# Editing a nanobody against an archaeal holo-ACP synthase

The target was holo-[acyl-carrier-protein] synthase from Nitrososphaerota, an enzyme that attaches the phosphopantetheine arm to acyl carrier protein. Its site was largely helical, with an adjoining loop, and mixed aromatic side chains with charged ones.

Target sequence: MKLLIGIDLQDLKKFRRAVNRSGDRFLKRIFTEREISYCYRFKDPIPHLAARFSAKEAFAKALKPVLEGRVFEWREIEVVSRGGKPVFNFSKRVMDALEKLGISDVELSLSHSGDYAVAVVLVSKC

Starting nanobody: QVQLVESGGGVVQTGDSLMLSCTVSGHTFDLLAGGWFRQTPRKQREFVAAIQLPIGRTIYGNSVKGRFTVSRDNAKNMVYLRMNSLKPEDTAVYFCAVSTRGGIGLDEPSLYDYWGQGTQVTVSS

Modelled complex:
């Protein structure tokens, strides 16, 4: 068994400026409707959007050494809430790739505080 | 249709600097990534550099890290590559590429939807 780890940190001020500059079309290219709807239930959606983007980036970093030239779109790496905990909901294409790569588990943790959002992804490969 | 036109290529000396520009035009949706690839006559396309929105994150190929800088001007729909400390091994046709999808695999050509026709950079000894 091999463990792979990815971490990503997002500056909320920078992320907010990017979102404000680019607007709704931009959000829909990165996030699913479900992700957007969930985050906009909060008074300030930016920390929640940033944390989810951070999760997608952390996933990319964890898998970089083993991806073998594969590419995935951000929307294929959806973050959903199950039992109050954030987890990934991968597209079929991503799930099939993970199986072929021998990936048995993907774990995610998110947080945000002050001016930052962070995500950590742990991956076990057989 | 999205169209990409590279400019700024030419013949320079070892150690020189050069700036490539890529003008992106056409009726478009938001572009989430811009990148540069290069190819020598022997065919192998090499990743050079890319920049991805929303936050302007950059990545570089190992052979150019520390020497090249990728940037983007969203207002002008331009993607740039500043090349410093050029070496003969940097001689290649440089292609600009953009992606409407963004995502994982910025160094992979298959992420990119639209490609320019290329501009020649030749670095003399």
């Amino acid at each position: 068994m091999k463990l792979l780890i990815g971490i990503d940190l997002q500056d909320l001020k920078k992320f907010r400026r990017a979102v404000n500059r680019s607007g709704d079309r931009f959000l829909k290219r990165i996030f699913t409707e479900r992700e957007i709807s969930y985050c906009y239930r909060f008074k300030d959606p930016i920390p929640h959007l940033a944390a989810r983007f951070s999760a997608k980036e952390a996933f990319a970093k964890a898998l970089k050494p083993v991806l073998e030239g594969r590419v995935f779109e951000w929307r294929e790496i959806e973050v959903v809430s199950r039992g109050g905990k954030p987890v990934f909901n991968f597209s079929k294409r991503v799930m099939d790739a993970l199986e072929k790569l021998g990936i048995s588990d993907v774990e995610l943790s998110l947080s945000h505080s002050g001016d930052y959002a962070v995500a950590v992804v742990l991956v076990s490969k057989c | 249709q999205v169209q990409l036109v590279e400019s700024g290529g030419g013949v320079v000396q070892t150690g020189d600097s050069l700036m490539l520009s890529c003008t992106v035009s056409g009726h478009t949706f938001d572009l989430l990534a811009g990148g540069w690839f290069r190819q020598t006559p022997r065919k192998q396309r090499e990743f050079v550099a890319a920049i991805q929105l929303p936050i302007g994150r950059t990545i570089y190929g190992n052979s150019v890290k520390g020497r090249f800088t990728v940037s983007r001007d969203n207002a002008k729909n331009m993607v740039y590559l500043r090349m410093n400390s050029l070496k003969p091994e940097d001689t290649a046709v440089y292609f600009c590429a953009v992606s409407t999808r963004g995502g994982i695999g910025l160094d992979e050509p298959s992420l990119y939807d639209y490609w320019g026709q290329g501009t020649q950079v030749t670095v003399s000894s």

Numbering runs sequentially along each chain rather than by an antibody scheme. Every structure and binding effect here was predicted by a model, and none was measured.

At the start, the binder's CDR1 lay against target R25, F26 and R29, while CDR2 reached F15, F53 and E57. CDR3 followed the target's G69–W74 stretch and set I104 among hydrophobic side chains.

## 1. G103→V

G103→V, in CDR3, came out far behind in the prediction. The glycine had only grazed target F72, E73 and W74, and with valine there was no reliable pose. A branched side chain may not have fitted so close to the target.

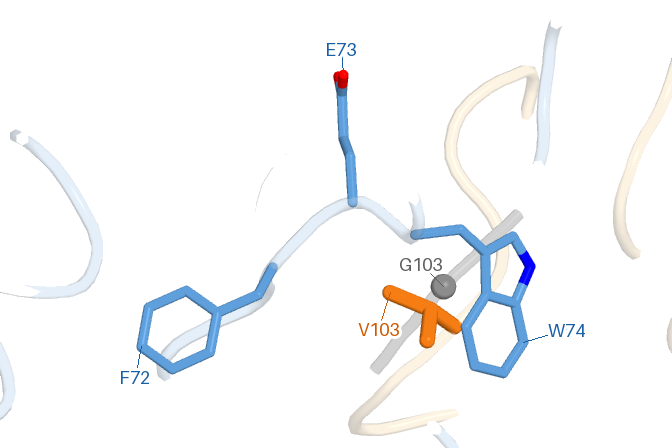
G103→V beside target F72, E73 and W74, with the old side chain gray, the new one orange and target residues blue. The close-ups each come from a single predicted structure, whose polar contacts are dashed; the text counts only contacts that most of the models share.

## 2. G102→S/G105→P/S110→N

These three CDR3 edits were expected to reduce affinity sharply. The original residues had lightly brushed target R70–W74, and the candidate could not be placed confidently. Replacing two glycines may have restricted the loop, though no edit was isolated.

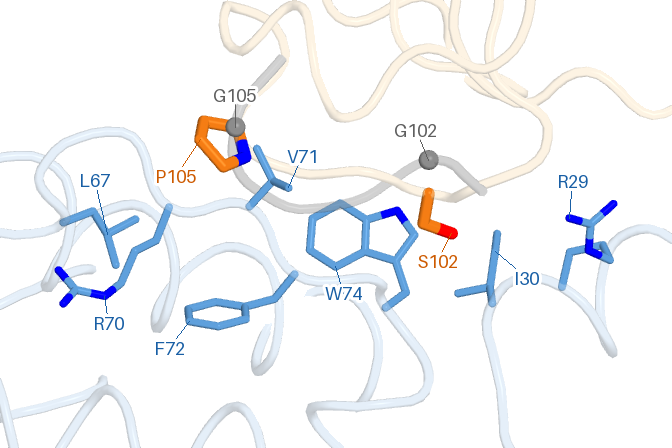
G102→S and G105→P laid onto the earlier pose, near target R70, V71, F72 and W74.

## 3. I104→M

I104→M left predicted affinity about unchanged. Isoleucine had packed against target F59, A60, W74 and I77 and made a backbone hydrogen bond with F72. Methionine kept all this and added packing on L67 and F72, so the pocket apparently accepted either hydrophobic shape. Isoleucine stayed.

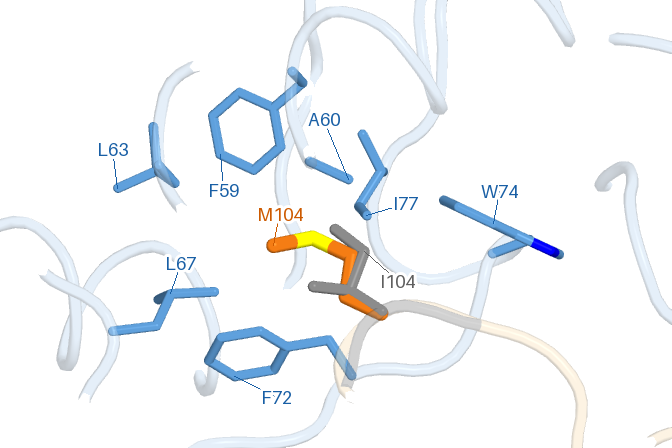
I104→M among target F59, A60, L67, F72, W74 and I77.

## 4. L111→R

With L111→R, in CDR3, the candidate came out ahead in the prediction and became the running best. Leucine had simply rested on target V71. Arginine preserved that contact and hydrogen-bonded to the F72 backbone, while binder I104 gained packing on F72. A long aliphatic stem with a polar tip seemed to suit this spot.

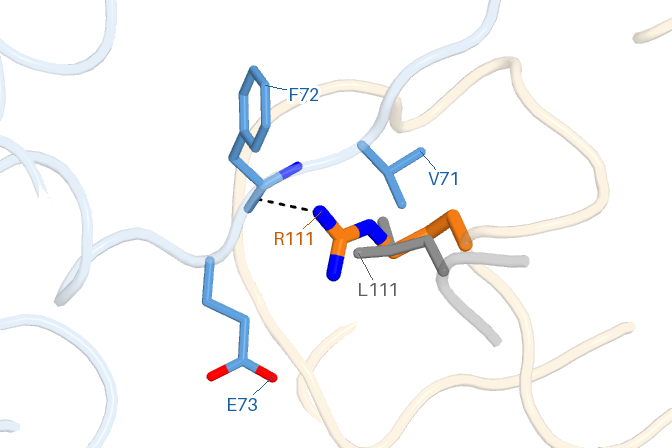
L111→R beside target V71, F72 and E73.

## 5. L32→I

The CDR1 edit L32→I made no real difference to the prediction and was not kept. Leucine had touched target F26 and R29, whereas isoleucine held only F26, suggesting that the R29 contact mattered little.

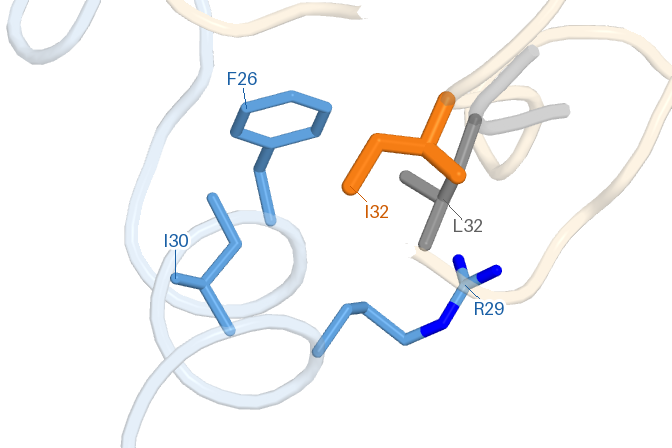
L32→I near target F26, R29 and I30.

## 6. L32→I/G102→S/D107→L

This combination fell far behind in the prediction. It had no trustworthy pose, and it removed the acid that had formed binder D107's salt bridge with target K64. It also altered G102, whose backbone had been hydrogen-bonded to target W74. Since L32→I alone had been neutral, suspicion fell on the two CDR3 edits.

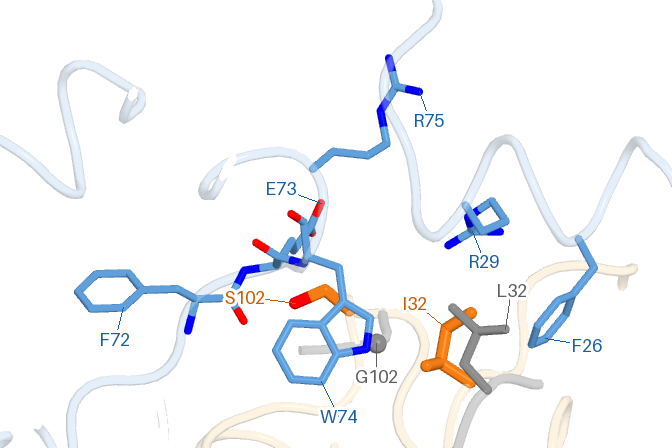
G102→S and L32→I laid onto the earlier pose, near target F26, R29, E73 and W74.

## 7. G103→S

A large drop in affinity was expected from G103→S. Like valine, the smaller, polar serine left no convincing pose. Despite its slight contact with target F72–W74, glycine probably supplied a close fit or a backbone conformation that neither could match.

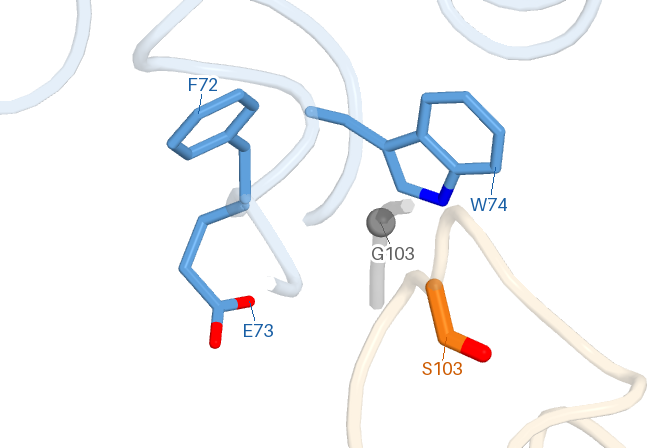
G103→S beside target F72, E73 and W74.

## 8. D30→H/L53→P/S110→T

Spread over all three CDRs, these edits came out behind in the prediction. Binder H30 lay on target S22 instead of forming aspartate's salt bridge with R25, P53 kept little of leucine's packing on F26, and T110 only skimmed V71. Binder L31 picked up target R29, but L32 lost it and I55 lost target F53. The cost could not be assigned to one edit.

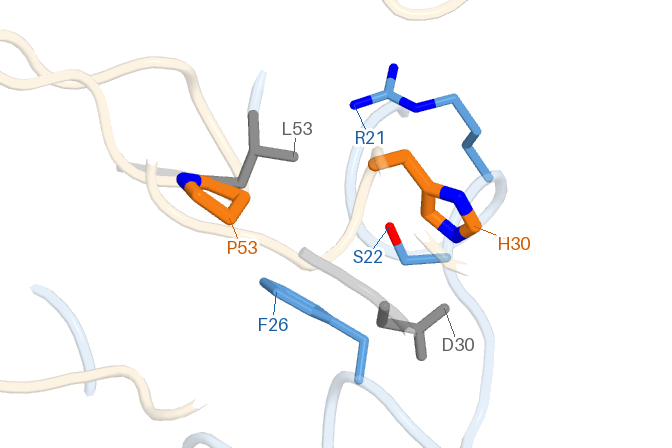
D30→H and L53→P near target R21, S22 and F26, with the old binder laid onto the new pose.

## 9. R111→G

R111→G was expected to reduce affinity. Glycine gave up the hydrogen bond to target F72 and most of the contact with V71. Binder I104 and E108 also lost their packing on F72 and V71, respectively, as though arginine had steadied the surrounding loop.

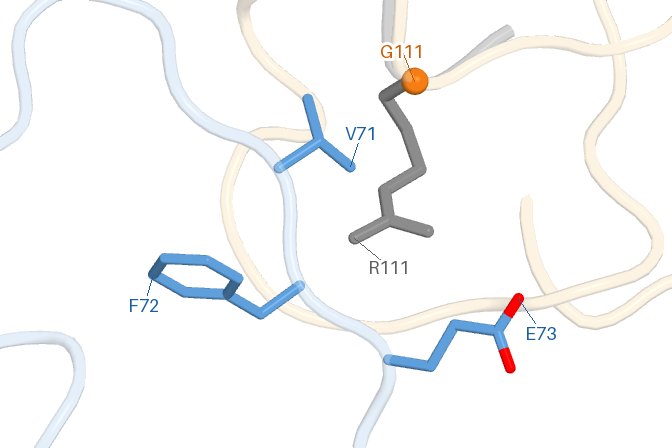
R111→G beside target V71, F72 and E73.

## 10. T28→L/D30→P/E108→L

The prediction put this candidate behind the running best. Binder position 28 made no consistent contact either way, and L108 retained glutamate's packing on target G69 and V71. P30 traded the salt bridge with target R25 for packing on R25 and F26, while binder P54 lost F26. Removing the salt bridge was a plausible but unisolated cause.

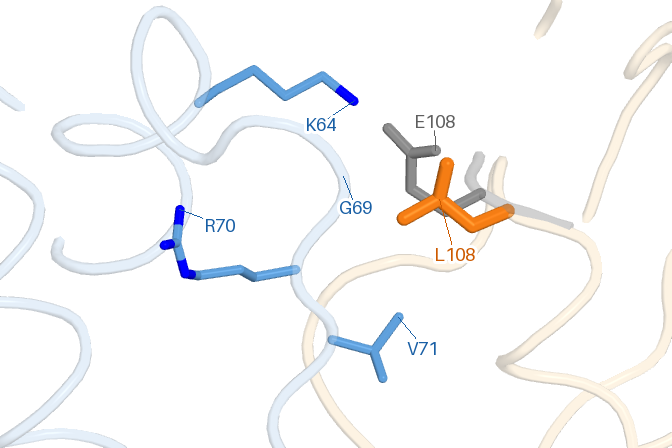
E108→L near target K64, G69, R70 and V71.

## 11. R101→G

R101→G, in CDR3, was expected to enhance affinity and was carried forward. Arginine had packed against target E73, whereas glycine hardly touched E73 or R29. However, binder Q52 gained a hydrogen bond to target W74, and the G102 backbone gained one to E73. Shedding the side chain may have let its neighbors settle more closely.

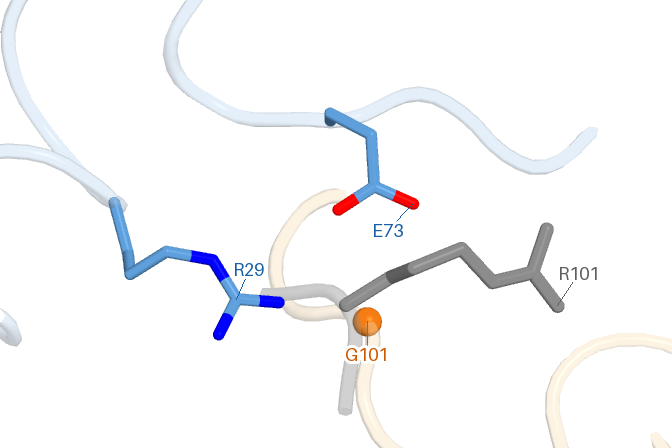
R101→G near target R29 and E73.

## 12. E108→S

E108→S came out behind in the prediction. Serine stayed on target G69 and hydrogen-bonded to its backbone, but no longer reached V71, and binder Q52 lost its bond to W74. The new hydrogen bond apparently did not repay those losses.

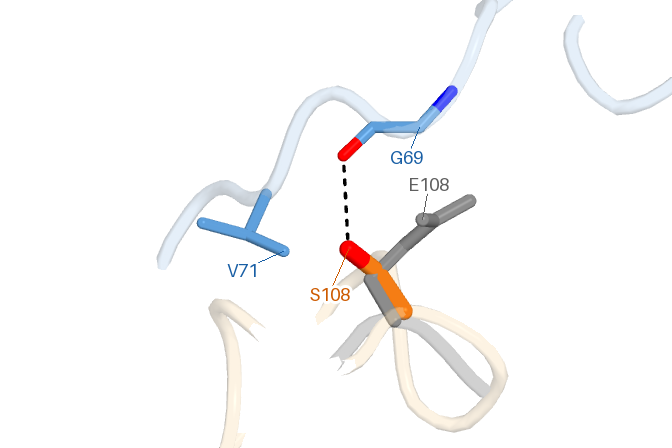
E108→S beside target G69 and V71.

## 13. S110→R

S110→R came out level in the prediction, so the running best stood. Serine had scarcely met target G69 and V71. Arginine packed against V71, but binder I104 lost its packing on W74, perhaps cancelling the gain.

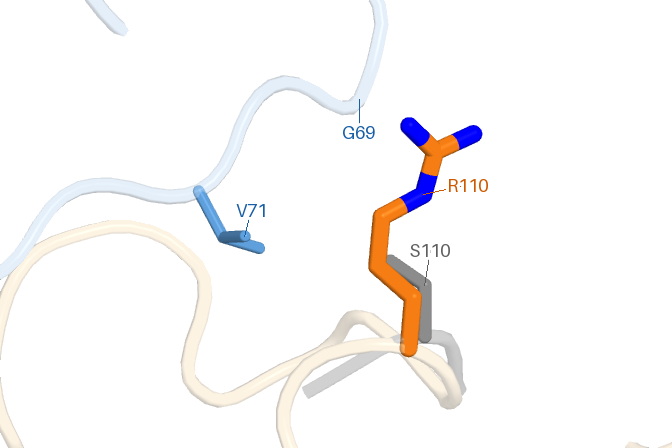
S110→R beside target G69 and V71.

## 14. E108→D

The conservative edit E108→D was expected to reduce affinity greatly. Glutamate had lain across target G69 and V71, and aspartate yielded no dependable pose. With the charge unchanged, side-chain length seemed to matter, although the contacts did not explain why aspartate fared worse than serine.

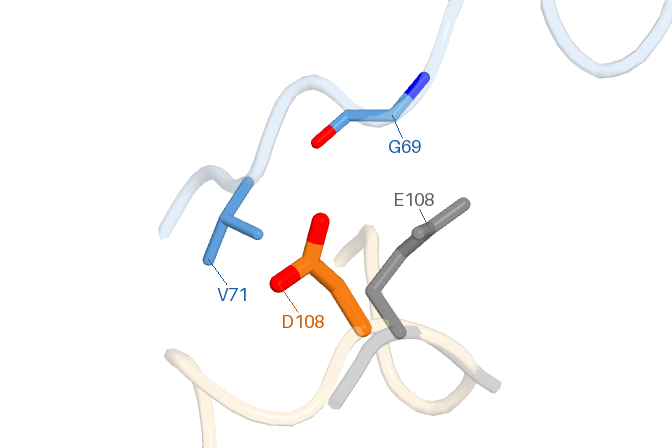
E108→D beside target G69 and V71.

## 15. F29→Y/G102→A/R111→Y

Together these edits came out far behind in the prediction. Binder Y29 lost phenylalanine's packing on target R25. A102 kept the backbone bond with target W74 and touched R29, but lost the bond to E73. Y111 still covered target V71, without arginine's hydrogen bond to F72 or the salt bridge it had by then formed with E73, and binder I104 lost its packing on F72. That echoed R111→G, but the other edits may have contributed.

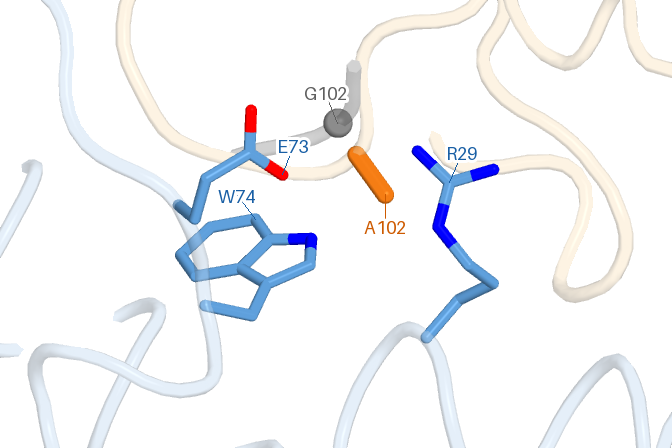
G102→A near target R29, E73 and W74.

## 16. R111→P

A steep loss of affinity was predicted for R111→P, which had no credible pose. Proline could supply neither arginine's hydrogen bond to target F72 nor its salt bridge with E73, and its ring may also have distorted CDR3.

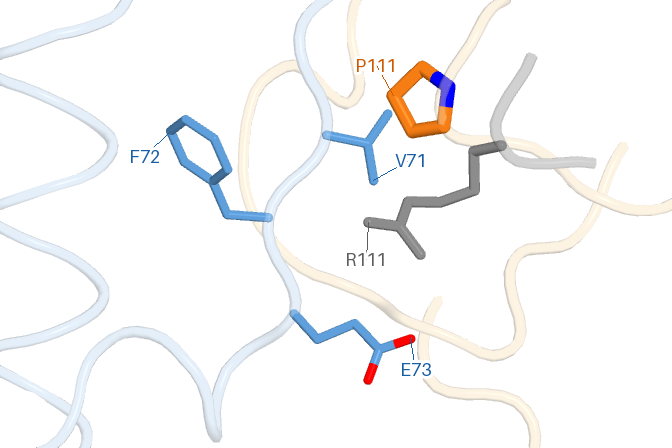
R111→P beside target V71, F72 and E73.

## 17. R57→K/G102→A/S110→R

This candidate came out ahead in the prediction and became the running best. In CDR2, K57 preserved arginine's packing and salt bridge with target E57. A102 kept both backbone bonds, to target E73 and W74, so a methyl group was tolerated here. R110 packed on target V71 and added a hydrogen bond to the G69 backbone. Because S110→R alone had been neutral, the gain could not be credited to any single edit.

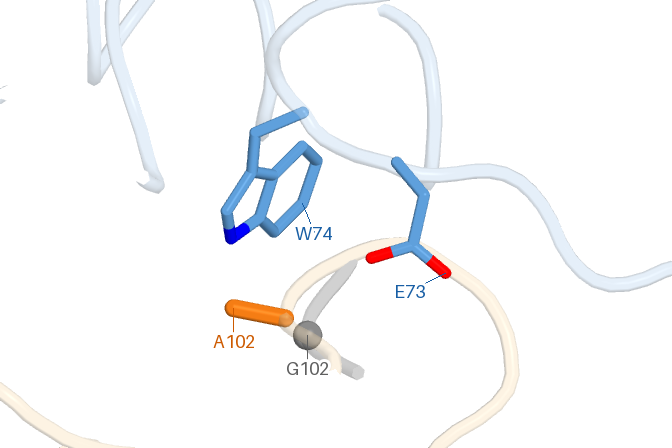
G102→A beside target E73 and W74.

## What this target wants from a binder

The overall best design carried R57→K/R101→G/G102→A/S110→R/L111→R and came out far ahead of the start in the prediction, with a confidently modelled interface.

Final nanobody: QVQLVESGGGVVQTGDSLMLSCTVSGHTFDLLAGGWFRQTPRKQREFVAAIQLPIGKTIYGNSVKGRFTVSRDNAKNMVYLRMNSLKPEDTAVYFCAVSTGAGIGLDEPRRYDYWGQGTQVTVSS

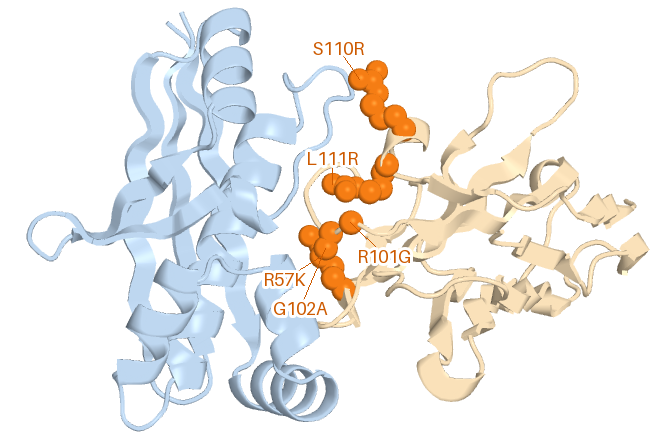
The final complex, with the target pale blue, the binder pale orange and side chains that differ from the start as orange spheres.

The predictions favored a CDR3 fitted closely to the target's G69–W74 stretch. That meant glycine at binder positions 101 and 103, glycine or alanine at 102, and isoleucine or methionine at 104, in the pocket formed by target F59, A60, W74 and I77. Glutamate at binder 108 and arginine at 111 both covered target V71, with the arginine also engaging F72 and E73. Arginine at 110 was optional on its own.

Around this core, the best model kept hydrophobic binder residues L32, P54 and I55 against the target's F15, F26 and F53 patch, and Q52 hydrogen-bonded to target W74. It also paired binder D30, K57 and D107 with target R25, E57 and K64, though those salt bridges were never removed singly.

The predictions argued most clearly against replacing binder G103, shortening E108 or giving up R111. Serine at 102 and loss of the acids at 30 or 107 also warranted caution, having appeared only in combinations that fell behind.